The surface of the Amycolatopsis glyoxalase covered by this antibody Fv ran from a helix, through a loop and an adjoining strand, to a neighbouring patch of hydrophobic side chains. Aspartates dotted it, offering polar partners among the nonpolar groups.

The target sequence: MFLNSLDHYNIETDNLGSTVSFYRDVLGMTLGDRPALEVKGAWLCIAGHAVVHVNEVGENRVARTGPIDHVAFEAQDFEGLCRRLDELRIPYDTVDSRPRLPLRQVYVFDPNLIRLELNFRGD

The starting Fv: VH: EVQLQESGPGLVKPGGSLSLSCAASGFTFSSQPMSWVRQTPERGLEWVAYISLTGAPYYAPSTVKGRFTVSRDNAKNTLYLQMNSLTSEDTAVYYCAAKLSTLPGILVYWGQGTLVTVSS VL: DIQMTQSPASLSASVGDRVTITCRASENIRYYVAWYQQKPGKSPKLLVYNANKLAEGVPSRFSGSGSGTDFSLTISSLQPEDFATYYCQHHMSGPRTFGSGTKLEIK

This is the structural model for those sequences.
């Protein structure tokens, strides 16, 4: 096998502050130690690994619909996340595949209209 | 099988109050958000209220004057809509609805609808 | 909230006609638009989701298109059972507002 894992995805946004606030303050990621690069940006980390890279650009890219519908994360504490989203008035959807699959999901959009799927297994 | 059934029709005078209920079965009610949608010939389908699985309510701006309250009782598998200070503009068929599909955001299951009439 | 502006409000057409109904969102919703058909005395029925995907059992004469803010539903050759009211709705997330509806009547 040549691949080990999914390393990160990259966001190019005219909306850096809101993007960082969403991943850090809503989803609980931490800011990473991003090297000095030619464009402003941020790295958002889970357990010390920068899984979301953000670059600031001068133009709005939100209107683009690519073949990637969403990006998914493993997550824990389904009810706790839903309560946090409710408290912050951030819209989301849920899917409950139980008892057929031991899986519940939350769908939420980041400030760039990237659809995120949060997967809760055995929780 | 998924079933949603609204309480029976209601007739109320302007300024009055009415409470609607929706009995749900065939799915795990406590893990699903629920919606109220109403319909008139003039305005068509209008989203009225949405309640998250944790009980957080959301209201359409046209009804958000402190008159309507959505709530849920997960032990009874029942969705409620309390409507106060009713006017003739609130006359409509009221539906309870849920998505319950693997397709997020789509309202797939609808009740039969219940007529609310606000008339002198 | 995202507002959906639907036109026309009503439309008269004959069996066999091609009709198009449009819907505009107040902000970018990518392709998260659904179309519903409703006959008198019945609950709405899903026709199209994700702008151009037909729900199961929906005849191929129905098609949806659009992205961003501008969307349409087309019926390529009207049949007698297609005379109904049609609604668009965004299904991004949260409160899912509807268009005002298009009543399609027989000419």

Binder residues carry HC or LC, for heavy or light chain, and are numbered sequentially along each chain; residues without a prefix belong to the target. All structures and effects on binding described here were computed, not measured. Each variant was built on the best design so far, called the template.

At the outset, the second HC loop surrounded D86 on the helix, with HC S52, HC T54 and HC Y58 all hydrogen-bonding to it. HC S31 bonded to D96, and LC R96 formed a salt bridge with D93. The first LC loop reached D69 and shared the F109 and L113 patch with the third.

HC T28N + HC S52D + HC A56P + HC P57S was expected to weaken the complex greatly. The variant could not be placed reliably on the target, so its contacts were unknown. An aspartate replacing the hydroxyl that had bonded to D86 would plausibly repel that carboxylate, though the other edits may have contributed.

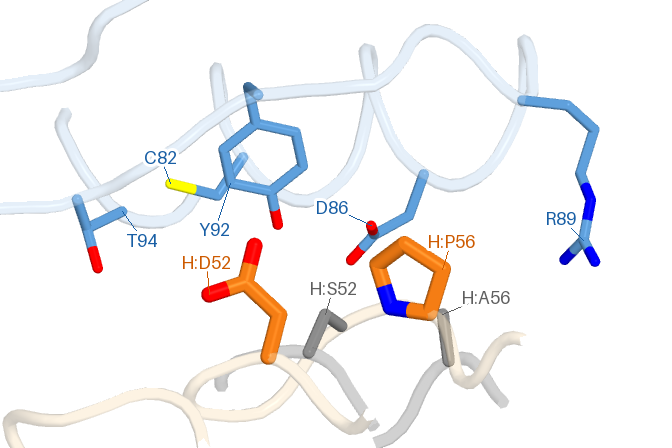
HC S52D and HC A56P near D86 and R89, with the variant laid onto the earlier pose, old side chains in gray, new ones in orange and target residues in blue. Here and below, any dashes link polar atoms that lie close in one sampled model; the text counts only contacts that most of the models share.

The LC Y31L + LC Y32R variant was predicted to bind more weakly than the template. Its position on the target was uncertain. Both tyrosines had bonded to D69, and LC Y32 had also rested against F109 and R115, where an incoming arginine might have met like charge.

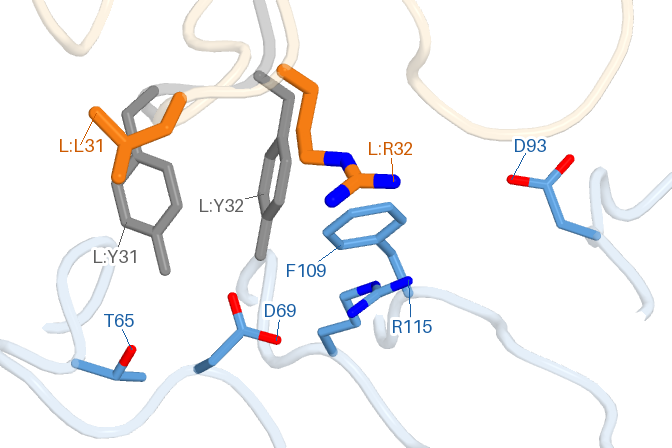
LC Y31L and LC Y32R with D69, F109 and R115.

With HC Y58F + HC P104R + LC G94I + LC R96P in the binder, predicted affinity fell sharply. No dependable binding geometry emerged. The edits removed a hydroxyl directed at D86, the proline lying against D93 and Y107, and the arginine paired with D93; any of these losses could have mattered.

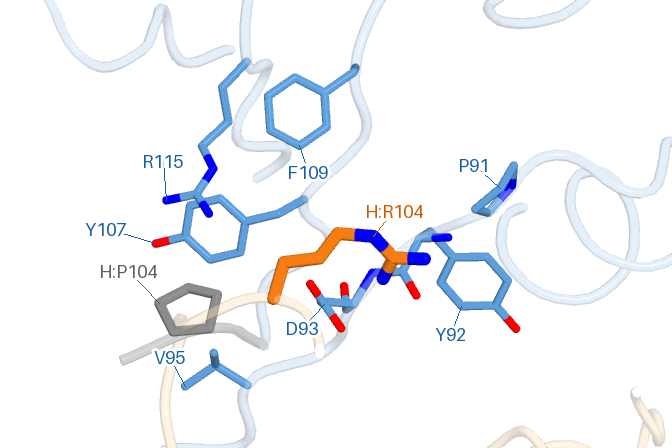
HC P104R near D93, V95 and Y107, with the variant laid onto the earlier pose.

In terms of modelled binding, HC P104A + LC Y31G was neither a gain nor a loss, and the template stayed. Neither smaller residue kept a steady contact, and hydrogen bonds from HC K99 and LC N28 to the target backbone also disappeared. The proline's packing and the tyrosine's bond to D69 thus seemed dispensable, although the contacts did not show what compensated.

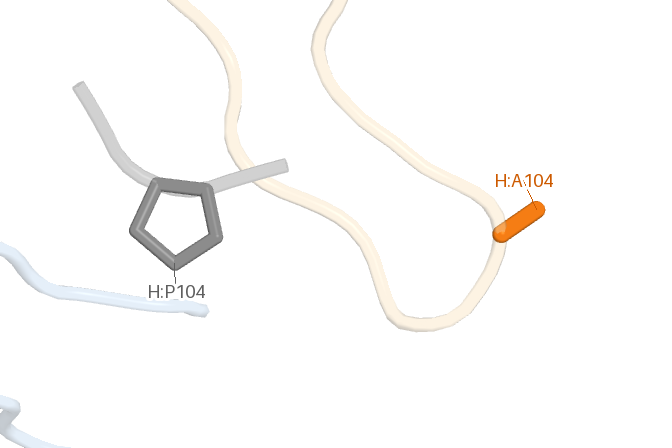
HC P104A, with the old binder laid onto the new pose and no target residue near enough to be drawn.

The edits HC S31R + LC R30Q loosened the binder's computed hold. HC R31 gained a salt bridge with D96 and a bond to the backbone of R98, but also came close to the positive charge of R98. LC Q30 kept the bond to the L113 backbone while losing that to the D69 backbone, and HC P57 let go of R89. Repulsion and lost bonds apparently outweighed the new ion pair.

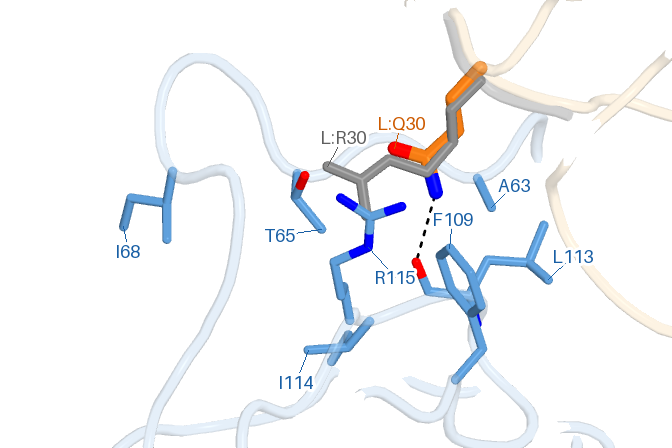
LC R30Q with T65, F109 and L113.

Following HC Y50F + LC Y32W, the complex was predicted to be far less stable. The modelling left its arrangement unresolved. Phenylalanine lacked the hydroxyl with which HC Y50 had reached the Y92 backbone, and tryptophan may have been too bulky beside F109 and R115.

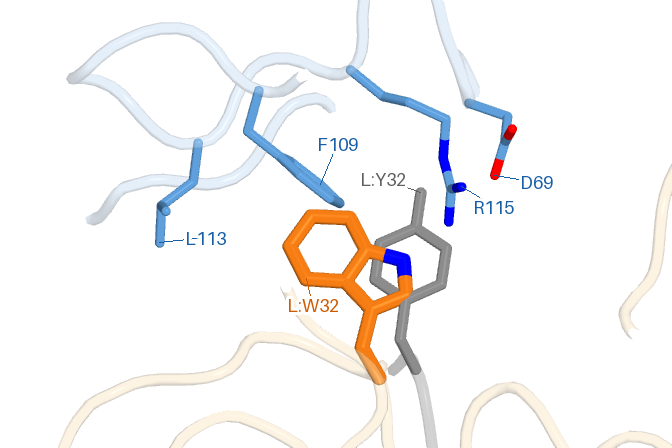
LC Y32W with D69, F109 and R115.

HC S52E + HC T54F was expected to weaken the complex severely. Again no trustworthy placement was found. Both original hydroxyls had bonded to D86, and replacing them with an acid and a large ring probably left that carboxylate repelled and crowded.

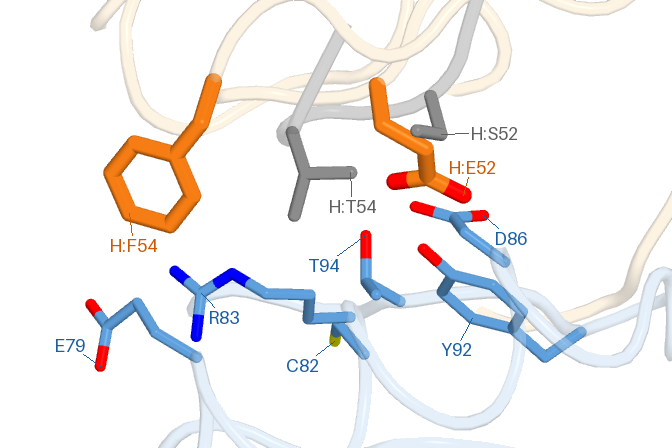
HC S52E and HC T54F near C82, R83 and D86, with the variant laid onto the earlier pose.

The HC S31K + HC S52K + HC L53S + LC R96Y variant had weaker predicted binding than the template. HC K52 lay against Y92 instead of bonding to D86, and its neighbours lost contacts with D86 and R89. HC S53 gave up the leucine's hydrophobic contact with F78, and LC Y96 reduced the D93 salt bridge to a hydrogen bond. New bonds, including one from HC K31 to the R98 backbone, evidently did not make up the difference.

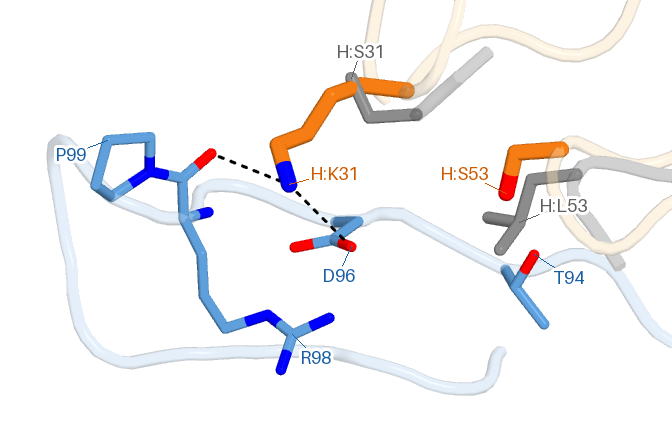
HC S31K and HC L53S near T94, D96 and R98, with the old binder laid onto the new pose.

When HC L53I + HC K99R went into the binder, predicted affinity held, and the template was retained. Isoleucine covered F78 and T94 as leucine had, suggesting that either branched hydrocarbon suited the site. HC R99 lost the lysine's contacts with D93 and T94, and HC P104 disengaged too, at no apparent net cost.

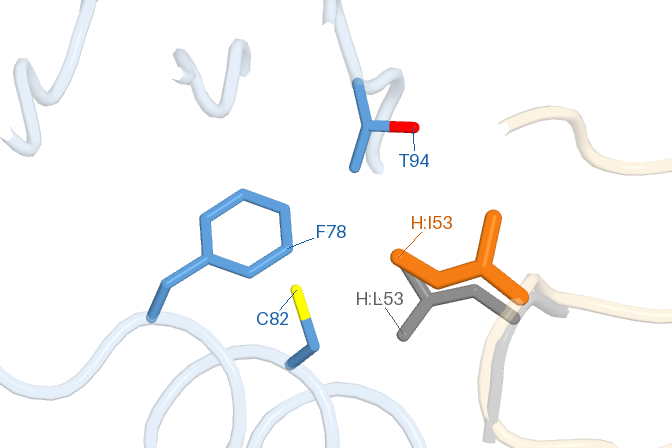
HC L53I with F78, C82 and T94.

For computed binding, HC S52R + LC S93G was a step backward. HC R52 formed a salt bridge with D86 and bonded to Y92, but HC T54 and HC A56 lost their contacts with D86, and HC S31 its bond to D96. LC G93 only grazed P91. As with lysine, a long side chain at HC position 52 seemed to displace its neighbours despite its complementary charge.

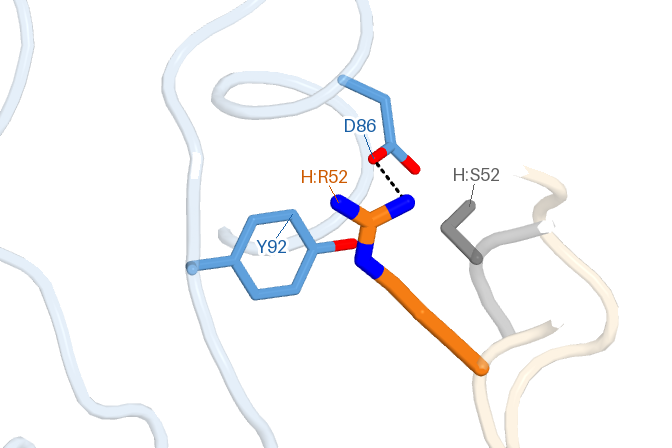
HC S52R with D86 and Y92.

The pair HC Y58H + LC R30L made the modelled hold much looser. The binder settled into no reliable orientation. Leucine could not reproduce the arginine's bonds to the D69 and L113 backbones, and histidine offered a shorter reach toward D86 and R89; their separate costs were unknown.

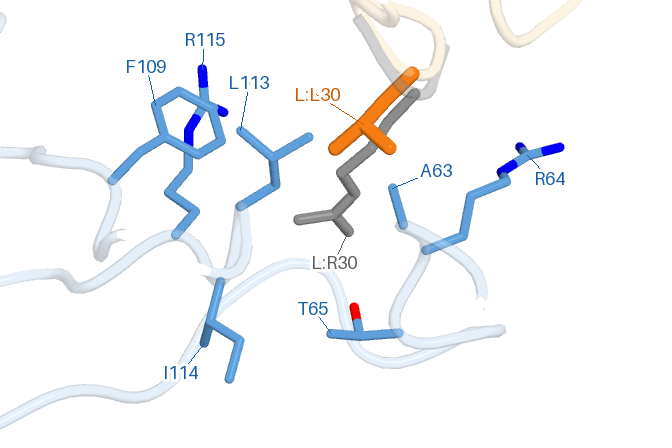
LC R30L with T65, F109 and L113.

After HC P33F + HC S52T, the predicted complex was more stable, and this variant became the template. Where proline had merely brushed T94, HC F33 spread across Y92, D93 and T94. HC T52 preserved the hydrogen bond to D86 and added close packing against it, although HC Y58 lost its own bond there. The gain plausibly came from filling space while keeping a short hydroxyl donor.

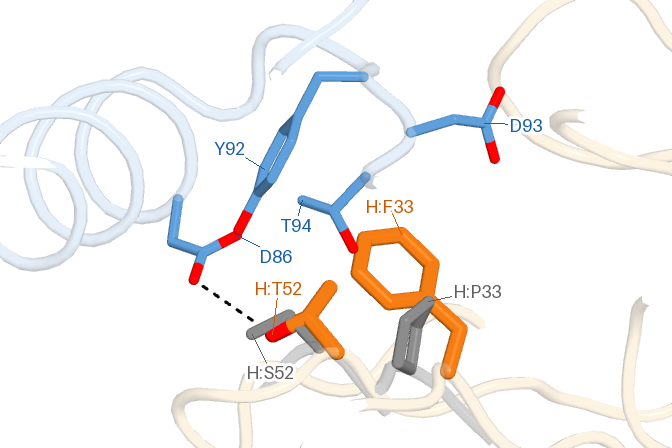
HC P33F and HC S52T with D86, Y92, D93 and T94.

HC P57S + HC Y58W was expected to strengthen the complex, and both edits were carried forward. HC S57 bonded to R89 through its backbone, just as proline had. The larger ring of HC W58 extended the contact from R89 to I90 and P91. Since the tyrosine was no longer bonding to D86, trading its hydroxyl for more surface probably cost little.

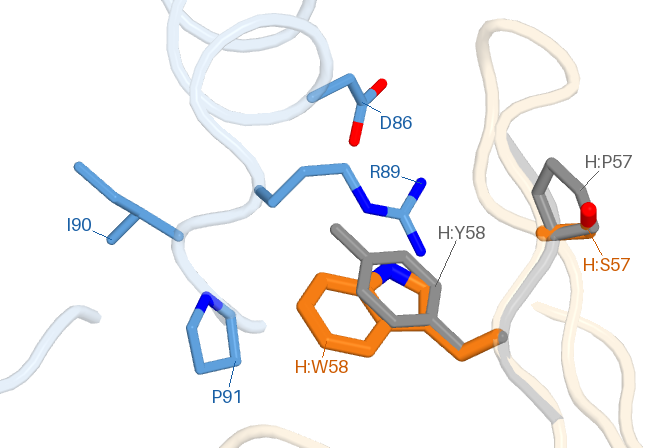
HC P57S and HC Y58W with R89, I90 and P91.

The LC Y32F + LC G94P variant was predicted to bind less well than the template. LC F32 stayed against F109 and R115 but could not bond to D69. LC P94 pressed onto P91, while LC M92 gained contact with L113 and LC N28 lost it. Either the missing hydroxyl or proline's constraint on the loop could have been responsible.

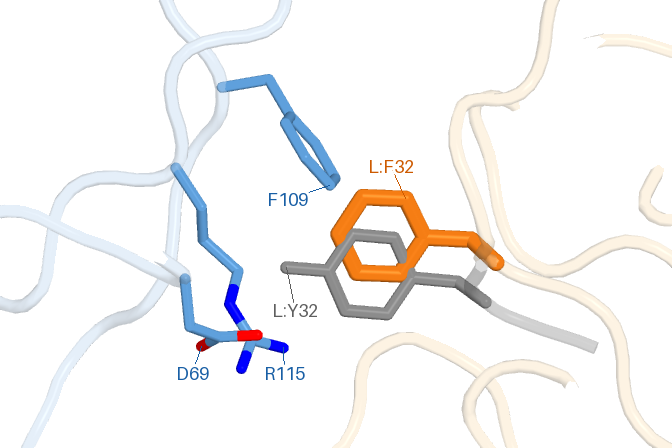
LC Y32F with D69, F109 and R115.

With HC S31N + HC G105Y + LC N28Y + LC Y32F, predicted affinity rose, giving a new template. HC N31 hydrogen-bonded to D96, which the serine had by then only touched, and LC Y28 lay against R64 instead of L113. HC Y105 found no lasting partner, and HC P104 left V95 and Y107. LC F32 again lacked the D69 bond, so that loss was tolerable here, which cast suspicion on the proline in the preceding variant. No single edit could be credited.

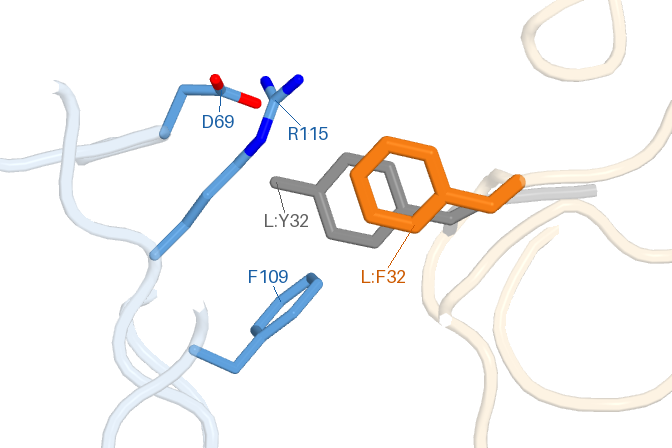
LC Y32F, within the combined variant, beside D69, F109 and R115.

In modelled binding, HC L107R + LC S93L improved on the template and replaced it. LC L93 kept the serine's contacts with P91 and F109 and reached L113 as well, while LC R30 gained contact with F109. Fuller burial of this hydrophobic patch was a likely cause. HC position 107 made no steady contact before or after, but an indirect effect remained possible.

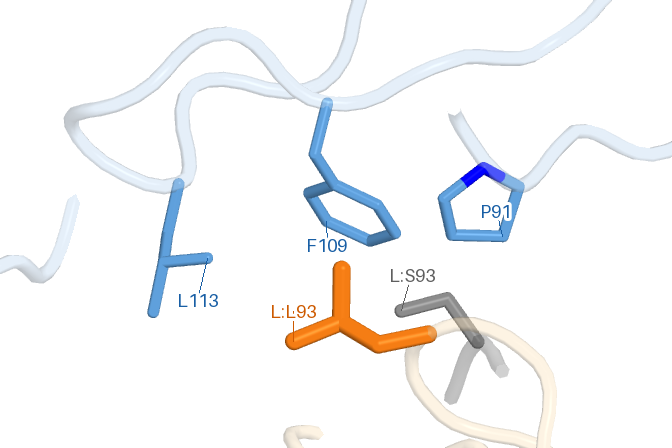
LC S93L with P91, F109 and L113.

That variant was the best overall, with a confidently modelled interface and far stronger predicted binding than the starting Fv.

Its sequence: VH: EVQLQESGPGLVKPGGSLSLSCAASGFTFSNQFMSWVRQTPERGLEWVAYITLTGASWYAPSTVKGRFTVSRDNAKNTLYLQMNSLTSEDTAVYYCAAKLSTLPYIRVYWGQGTLVTVSS VL: DIQMTQSPASLSASVGDRVTITCRASEYIRYFVAWYQQKPGKSPKLLVYNANKLAEGVPSRFSGSGSGTDFSLTISSLQPEDFATYYCQHHMLGPRTFGSGTKLEIK

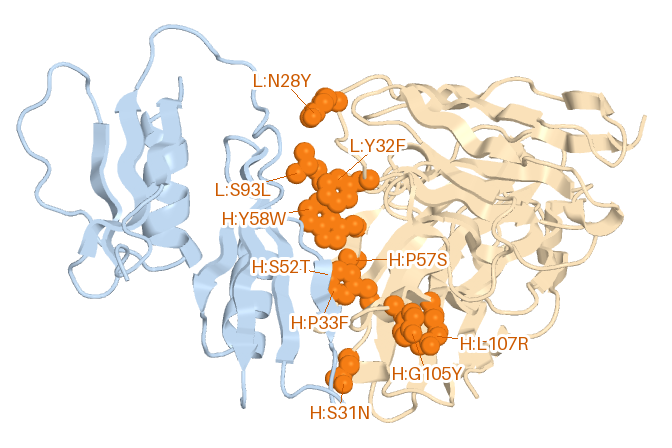
The whole final complex, with the target in pale blue, the binder in pale orange and side chains that differ from the start as orange spheres.

The predictions favored compact polar partners for the target's aspartates: threonines at HC 52 and HC 54 for D86, and asparagine at HC 31 for D96. Arginines were retained at LC 96, paired with D93, and at LC 30, bonded to D69 and nearby backbone. Around these anchors, the favored designs laid down broad nonpolar surfaces: phenylalanine at HC 33 over Y92 and T94, tryptophan at HC 58 over R89 to P91, a branched hydrocarbon at HC 53 against F78, phenylalanine at LC 32 against F109 and R115, and leucine at LC 93 across P91, F109 and L113.

Because edits always came in groups, these preferences remained inferences. The predictions argued against acids or long basic side chains at HC 52, positive charge at HC 31 near R98, and replacing either anchoring arginine. A new salt bridge was not enough when the surrounding contacts gave way.